The target is the mitochondrial 10 kDa heat shock protein: IKFLPLFDRVLVERFTAETVTKGGIMLPEKSQGKVLQATVVAVGPGSVTQKGEIHPVSVKVGEKVLLPEYGGTKVILDDKDYFLFRDADILGKYVE

The starting binder is a nanobody (VHH): QVQLAETGGGLVQPGGARTLSCAASESISNLHSMGWYRQAPGKPRELVAEITKSGRTTYGDSLKGRFTISRDNAANTVNLQMNNLAPEDTALYYCNARWASEYLLTTYWGQGTQVTVSS

Structure prediction before any mutation:
Amino acid sequence: IKFLPLFDRVLVERFTAETVTKGGIMLPEKSQGKVLQATVVAVGPGSVTQKGEIHPVSVKVGEKVLLPEYGGTKVILDDKDYFLFRDADILGKYVE
Amino acid sequence: QVQLAETGGGLVQPGGARTLSCAASESISNLHSMGWYRQAPGKPRELVAEITKSGRTTYGDSLKGRFTISRDNAANTVNLQMNNLAPEDTALYYCNARWASEYLLTTYWGQGTQVTVSS
């Protein structure tokens, strides 16, 4: 399957949660919240102004981002979970 | 177009080991990720292992420690080492690859290779 986000939507792959934290402490299943770090895997072309100009999204494929605790739409592509967020809802990106 | 060819399947005794290999028609250093999925009859396809461009690995539940994914960029292959195989590991094993261009995420699948664990 091929997937193209529309407008200002960004497709991300969340980092994998682990049942054991760094340092060897096992977290209870109930305390394992959503992983908020993700990698951008596809971006839309951006939003379109009234004059037809493109405001591109703020992130690029390959960048690591911080997601909000709520929101986003789960998208299953070829048996793997991805999430779709609006550009404005992404909280930040990790830079060099 | 990325084409994927799996090798290494076949019959294995319980407790045995086997290495699967997946050769890609294009350079794997440009792919977002490559991995292995498996499907037993009557069951949904499930993740076995995945390795990203940066080398980060992810394993299916309870498979870490027995199964190891590795990437050989020079040979343009991704390998799955399977140890201590049990009848429950009998399945059709598929290689997949994910290509992440700026605007498009594309997934490619191999034809699959059968691994059968029986005494």
């Amino acid at each position: 399957i091929k997937f193209l986000p529309l407008f200002d939507r960004v497709l991300v792959e969340r980092f994998t949660a682990e049942t054991v934290t760094k340092g060897g402490i096992m977290l209870p299943e109930k305390s394992q919240g959503k992983v908020l770090q993700a990698t951008v895997v596809a971006v839309g072309p951006g939003s379109v102004t009234q004059k037809g100009e493109i405001h591109p999204v703020s992130v690029k494929v390959g960048e690591k981002v911080l997601l909000p605790e709520y929101g986003g739409t789960k998208v299953i592509l070829d048996d793997k979970d991805y999430f779709l967020f609006r550009d404005a809802d992404i909280l930040g990106k990790y830079v060099e | 177009q990325v084409q994927l060819a799996e090798t290494g399947g076949g019959l294995v005794q319980p407790g045995g080991a086997r290495t699967l290999s997946c050769a890609a028609s294009e350079s794997i250093s440009n792919l977002h990720s490559m991995g292995w999925y498996r499907q037993a009859p009557g069951k949904p396809r499930e993740l076995v292992a995945e390795i990203t461009k940066s080398g980060r690995t992810t394993y299916g539940d309870s498979l870490k420690g027995r199964f190891t994914i590795s990437r050989d960029n020079a040979a343009n292959t991704v390998n799955l080492q399977m140890n201590n195989l049990a009848p429950e590991d009998t399945a059709l094993y598929y290689c997949n690859a994910r290509w992440a261009s700026e605007y498009l995420l594309t997934t490619y699948w191999g034809q699959g290779t059968q691994v059968t664990v029986s005494s």

The site combines the target's N-terminal strand (Ile1 to Phe3), a nonpolar patch around Leu11, Val41, Val43 and Tyr82, and the charged residues Glu13, Asp78, Asp79 and Lys80. The binder's CDR3 loop covers the strand and the patch, while the charged residues meet all three CDRs and the framework. Numbering is sequential along each chain and follows no antibody scheme. All structures and outcomes here are computed predictions, with no binding measured.

## Step 1: Arginine at 103

Arginine in place of the binder's Tyr103 ranks higher than the starting design. The tyrosine, in CDR3, rests on target Val43 and Gly44, whereas the arginine lies along Gly44 and Pro45. No salt bridge appears, so its long, flexible chain may simply suit this loop. This becomes the baseline.

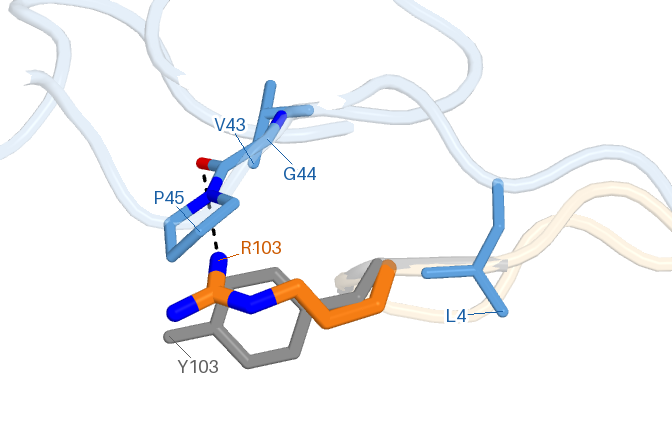
Arginine (orange) in place of binder Tyr103 (gray), with target Leu4, Val43, Gly44 and Pro45 in blue. Dashes in these pictures mark polar contacts in a single prediction; the description keeps to bonds found in a majority of the models.

## Step 2: Serine at 30, glutamate at 104

Serine in place of Asn30, together with glutamate in place of Leu104, gives a predicted gain. Position 30, in CDR1, has no lasting target contact either way. In CDR3, Leu104 touches target Lys2, Phe3 and Leu4, while glutamate keeps only Leu4. The contacts don't explain the gain, and neither substitution can be credited alone. Both carry forward.

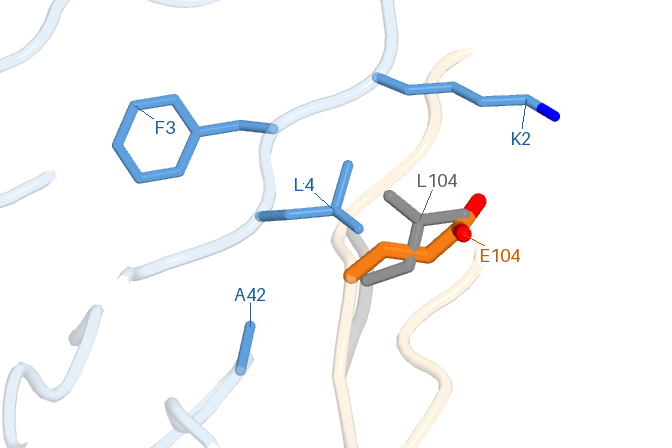
Glutamate in place of Leu104, with target Lys2, Phe3, Leu4 and Ala42.

## Step 3: Tryptophan at 98, proline at 107

Tryptophan in place of Arg98 and proline in place of Thr107 are predicted to destabilize the complex greatly. In the baseline CDR3, Arg98 hydrogen-bonds to target Tyr82 and the backbone of Leu77 and Asp78, and lies against Lys80. Thr107 bonds to target Asp78 and pairs its backbone with Ile1. Proline lacks the amide hydrogen often needed for such pairing, but the variant cannot be placed reliably, and either change could be responsible.

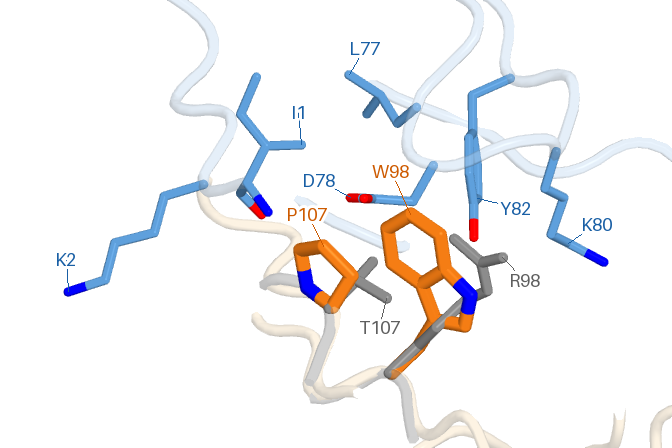
Tryptophan in place of Arg98 and proline in place of Thr107, overlaid on the earlier pose with target Ile1, Leu77, Asp78 and Tyr82.

## Step 4: Tyrosine at 98

Tyrosine in place of Arg98, on its own, ranks far lower than the baseline. No dependable binding geometry emerges. A single hydroxyl on a rigid ring probably cannot replace the guanidinium group, which donates several hydrogen bonds at once and suits the target's backbone carbonyls.

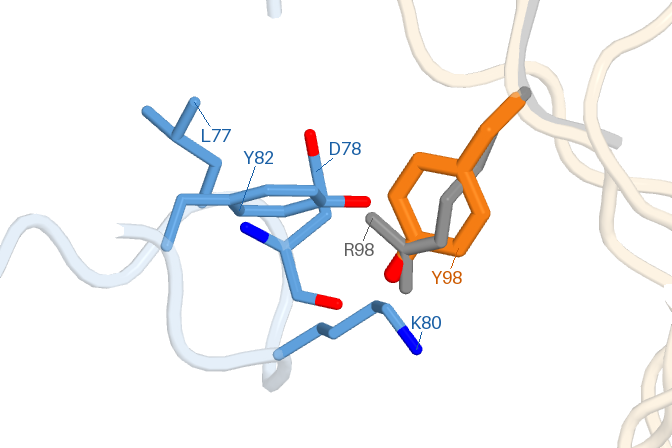
Tyrosine in place of Arg98, overlaid on the earlier pose with target Leu77, Asp78, Lys80 and Tyr82.

## Step 5: Valine at 105

Valine in place of Leu105 brings a large predicted loss. This CDR3 leucine pairs its backbone with target Phe3 and nestles against Leu11, Val41 and Tyr82. With valine, the binder's placement becomes uncertain. Valine is also nonpolar, but it is shorter and branches nearer the backbone, which suggests that the patch selects for shape.

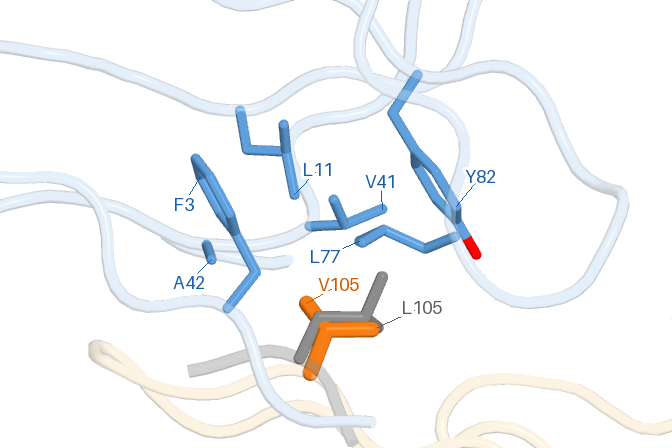
Valine in place of Leu105, with target Phe3, Leu11, Val41 and Tyr82.

## Step 6: Tyrosine at 103

Tyrosine in place of Arg103, restoring the starting residue, ranks far lower. It trades target Pro45 for packing and a backbone hydrogen bond at Val43, while binder Arg98 loses its bond to target Tyr82. These contacts don't readily account for so large a drop. The gap is wider than in step 1, perhaps because the surrounding sequence has changed.

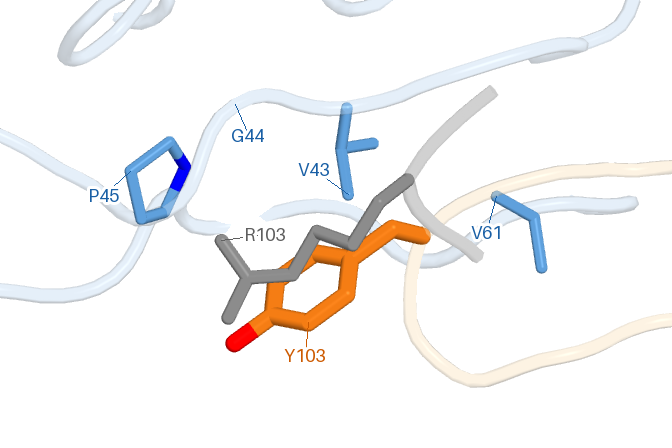
Tyrosine in place of Arg103, with target Val43, Gly44, Pro45 and Val61.

## Step 7: Tryptophan at 103

Tryptophan in place of Arg103 is predicted to destabilize the complex. Like the original tyrosine, it sits on target Val43 and Gly44 and misses Pro45. In this background an aromatic ring seems to suit the loop less well, and arginine stays.

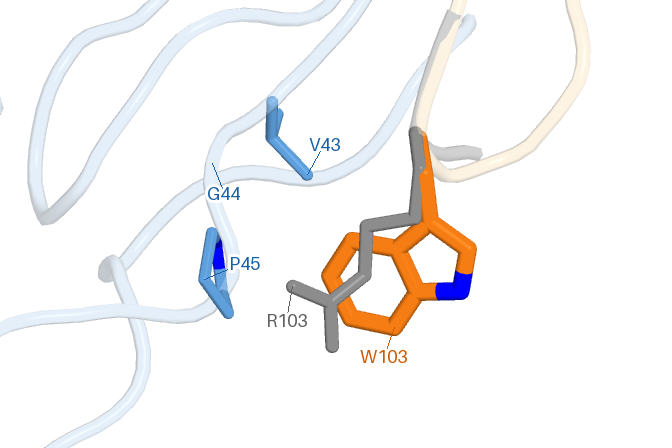
Tryptophan in place of Arg103, with target Val43, Gly44 and Pro45.

## Step 8: Tyrosine at 106

With tyrosine in place of Thr106, the design ranks far lower. Both residues lean on target Lys2 from CDR3, so the contact changes lie elsewhere: binder Thr58 gains a hydrogen bond to target Thr16, and framework Trp109 loses one to target Asp78. The bulkier ring may disturb how the neighboring residues settle.

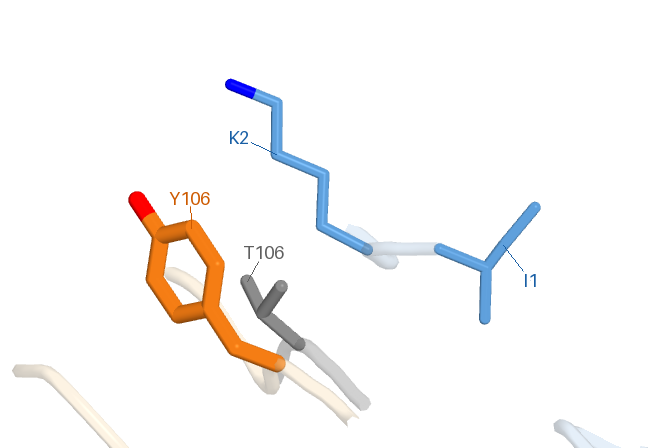
Tyrosine in place of Thr106, with target Ile1 and Lys2.

## Step 9: Glutamine at 50, aspartate at 102

Glutamine in place of Glu50, combined with aspartate in place of Glu102, produces a large predicted loss. In CDR2, glutamine turns a close approach of like charges with target Glu13 into a hydrogen bond, but gives up the salt bridge and packing with Lys80. In CDR3, the shorter aspartate keeps the backbone bond to target Val43 but no longer packs there. Either lost contact could contribute.

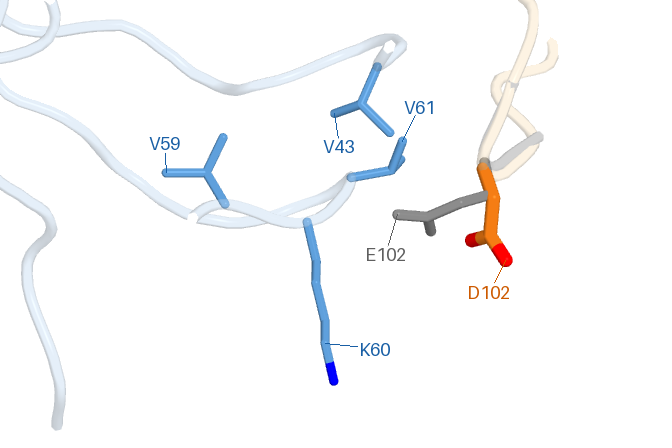
Aspartate in place of Glu102, with target Val43, Val59, Lys60 and Val61.

## Step 10: Glycine at 102, methionine at 105

Glycine in place of Glu102 and methionine in place of Leu105 together rank far below the baseline. Glycine loses target Val43 and only grazes Val61. Methionine moves its backbone bond from target Phe3 to Val41, and exchanges Leu11 and Tyr82 for Val61. Binder Arg103, Thr107 and Trp109 also lose interactions with target Gly44, Ile1 and Asp78, respectively. CDR3 appears to slip off the N-terminal strand, though the two substitutions' effects cannot be separated.

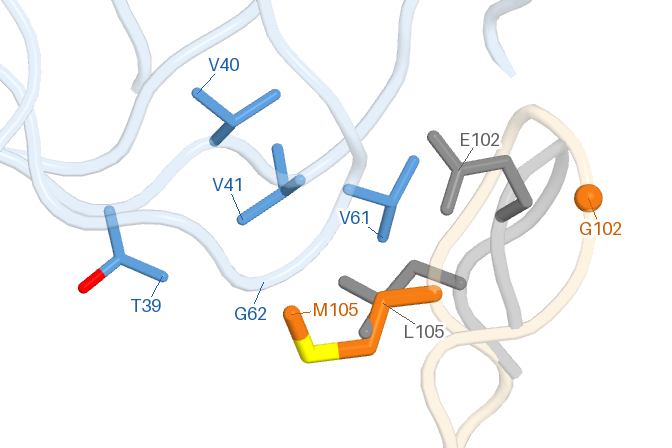
Methionine in place of Leu105 and glycine in place of Glu102, with the old binder overlaid on the new pose near target Thr39, Val41 and Val61.

## Step 11: Glycine at 98

Glycine in place of Arg98 is predicted to destabilize the complex severely, and the binder has no reliable placement. Since removing the side chain fares badly too, aromatic bulk alone is unlikely to explain the earlier losses here. Arginine's own interactions probably matter.

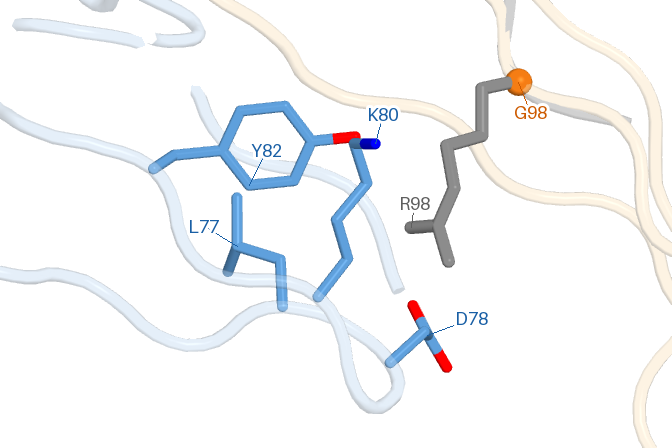
Glycine in place of Arg98, overlaid on the earlier pose with target Leu77, Asp78, Lys80 and Tyr82.

## Step 12: Arginine at 101

Arginine in place of Ser101 is predicted to stabilize the complex. Before and after, this CDR3 position only brushes target Val41, Ala42 and Val61, so the contacts offer no explanation. Arg101 joins the baseline.

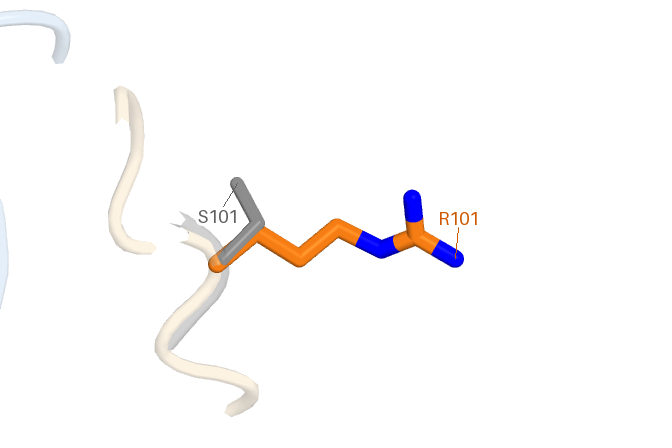
Arginine in place of Ser101, with no target residue near enough to draw.

## Step 13: Glutamate at 101, tyrosine at 103

Glutamate in place of Arg101, with tyrosine in place of Arg103, ranks about level with the baseline. Position 101 stays at the fringe, the tyrosine covers target Val43, Gly44 and Pro45, and binder Glu104 gains a salt bridge to target Lys2. Reaching Pro45 or forming that bridge may be why tyrosine is tolerated here, unlike in step 6. Neither substitution is kept.

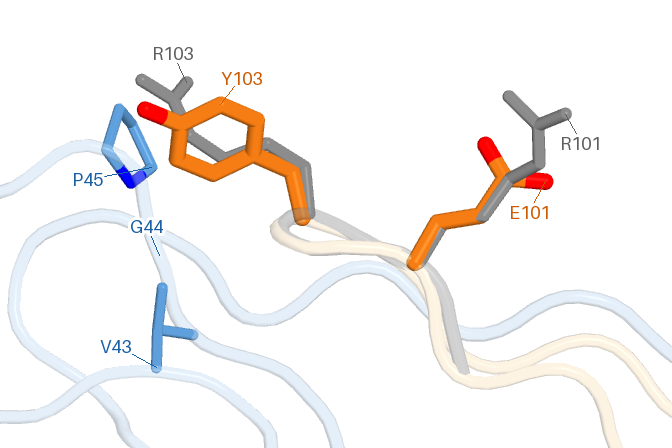
Tyrosine in place of Arg103 and glutamate in place of Arg101, with target Val43, Gly44 and Pro45.

## Step 14: Methionine at 102

Methionine in place of Glu102 gives a large predicted loss. The backbone bond to target Val43 survives, but the packing against it disappears, as with aspartate. This single substitution shows that the side chain matters to the prediction, possibly through its fit against Val43.

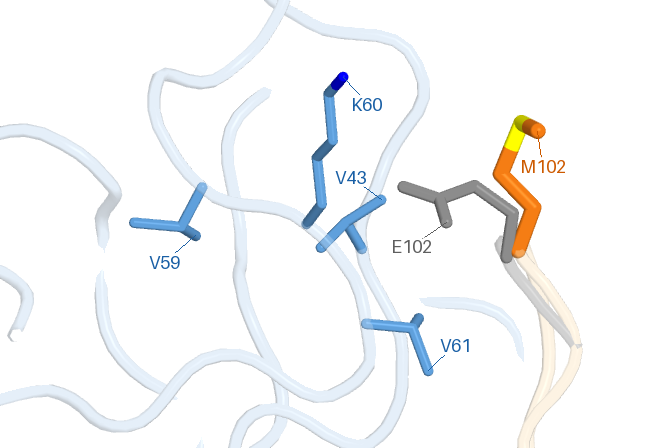
Methionine in place of Glu102, with target Val43, Val59, Lys60 and Val61.

## Step 15: Methionine at 50

With methionine in place of Glu50, the design ranks far lower and has no trustworthy pose. A neutral side chain avoids repulsion from target Glu13 but cannot form a salt bridge with Lys80. The bridge is probably worth more than the repulsion costs, which also fits step 9.

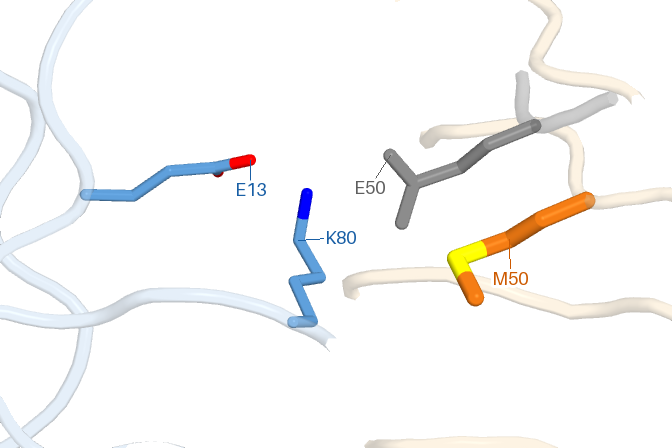
Methionine in place of Glu50, with target Glu13 and Lys80.

## Step 16: Tyrosine at 32, glutamate at 107

Tyrosine in place of His32, alongside glutamate in place of Thr107, is predicted to destabilize the complex strongly. In CDR1, His32 bonds to target Glu13 and touches Val41, whereas tyrosine meets Thr39 and Gly62. Glu107 loses the threonine's hold on target Ile1 and Asp78.

The whole binder shifts, and framework Tyr37 and Arg45 lose their interactions with target Asp79. Binder Arg98 gains a salt bridge to target Glu13 and Arg103 a backbone bond to Val43, but binder Arg56 ends up near the like-charged target Lys64. Either substitution could drive the shift, and both are dropped.

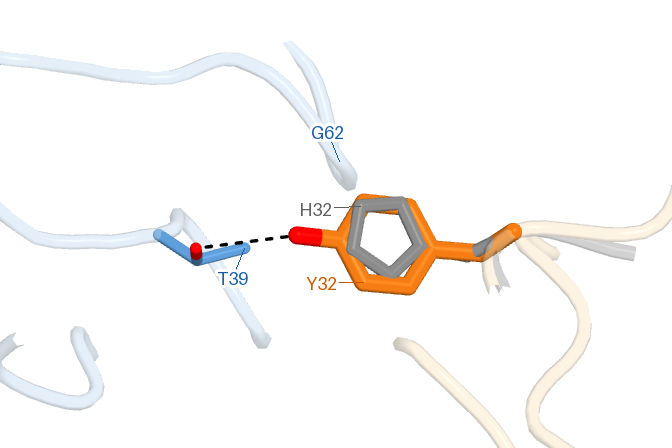
Tyrosine in place of His32, with the old binder overlaid on the new pose near target Thr39 and Gly62.

## The resulting design and what the target wants

The best design is the baseline from step 12, which carries Ser30, Arg101, Arg103 and Glu104. It ranks far higher than the start, and its interface is confidently predicted.

Its sequence is: QVQLAETGGGLVQPGGARTLSCAASESISSLHSMGWYRQAPGKPRELVAEITKSGRTTYGDSLKGRFTISRDNAANTVNLQMNNLAPEDTALYYCNARWARERELTTYWGQGTQVTVSS

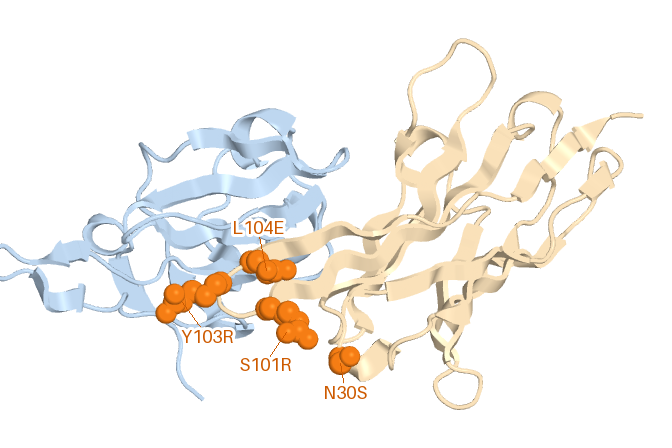
The final complex, with the target pale blue, the binder pale orange and the side chains changed from the start as orange spheres.

The predictions favor a CDR3 whose backbone pairs with target Val43, Phe3 and Ile1 through binder positions 102, 105 and 107. They favor arginine at 98 for the target's Leu77 and Asp78 backbone, leucine at 105 for the nonpolar patch, glutamate at 50 for Lys80, glutamate at 102 against Val43, and threonine over bulky tyrosine at 106. Binder His32, Thr107 and framework Tyr37, Arg45 and Trp109 engage the target's acidic residues, though none is tested alone.

The room for change lies at binder positions 101, 103 and 104, where arginine, arginine and glutamate do well together and the preference at 103 seems to depend on its neighbors. The predictions argue against aromatics or glycine at 98, shortening Leu105, removing the charge at 50 or 102, and changes that pull CDR3 away from the target's N-terminal strand.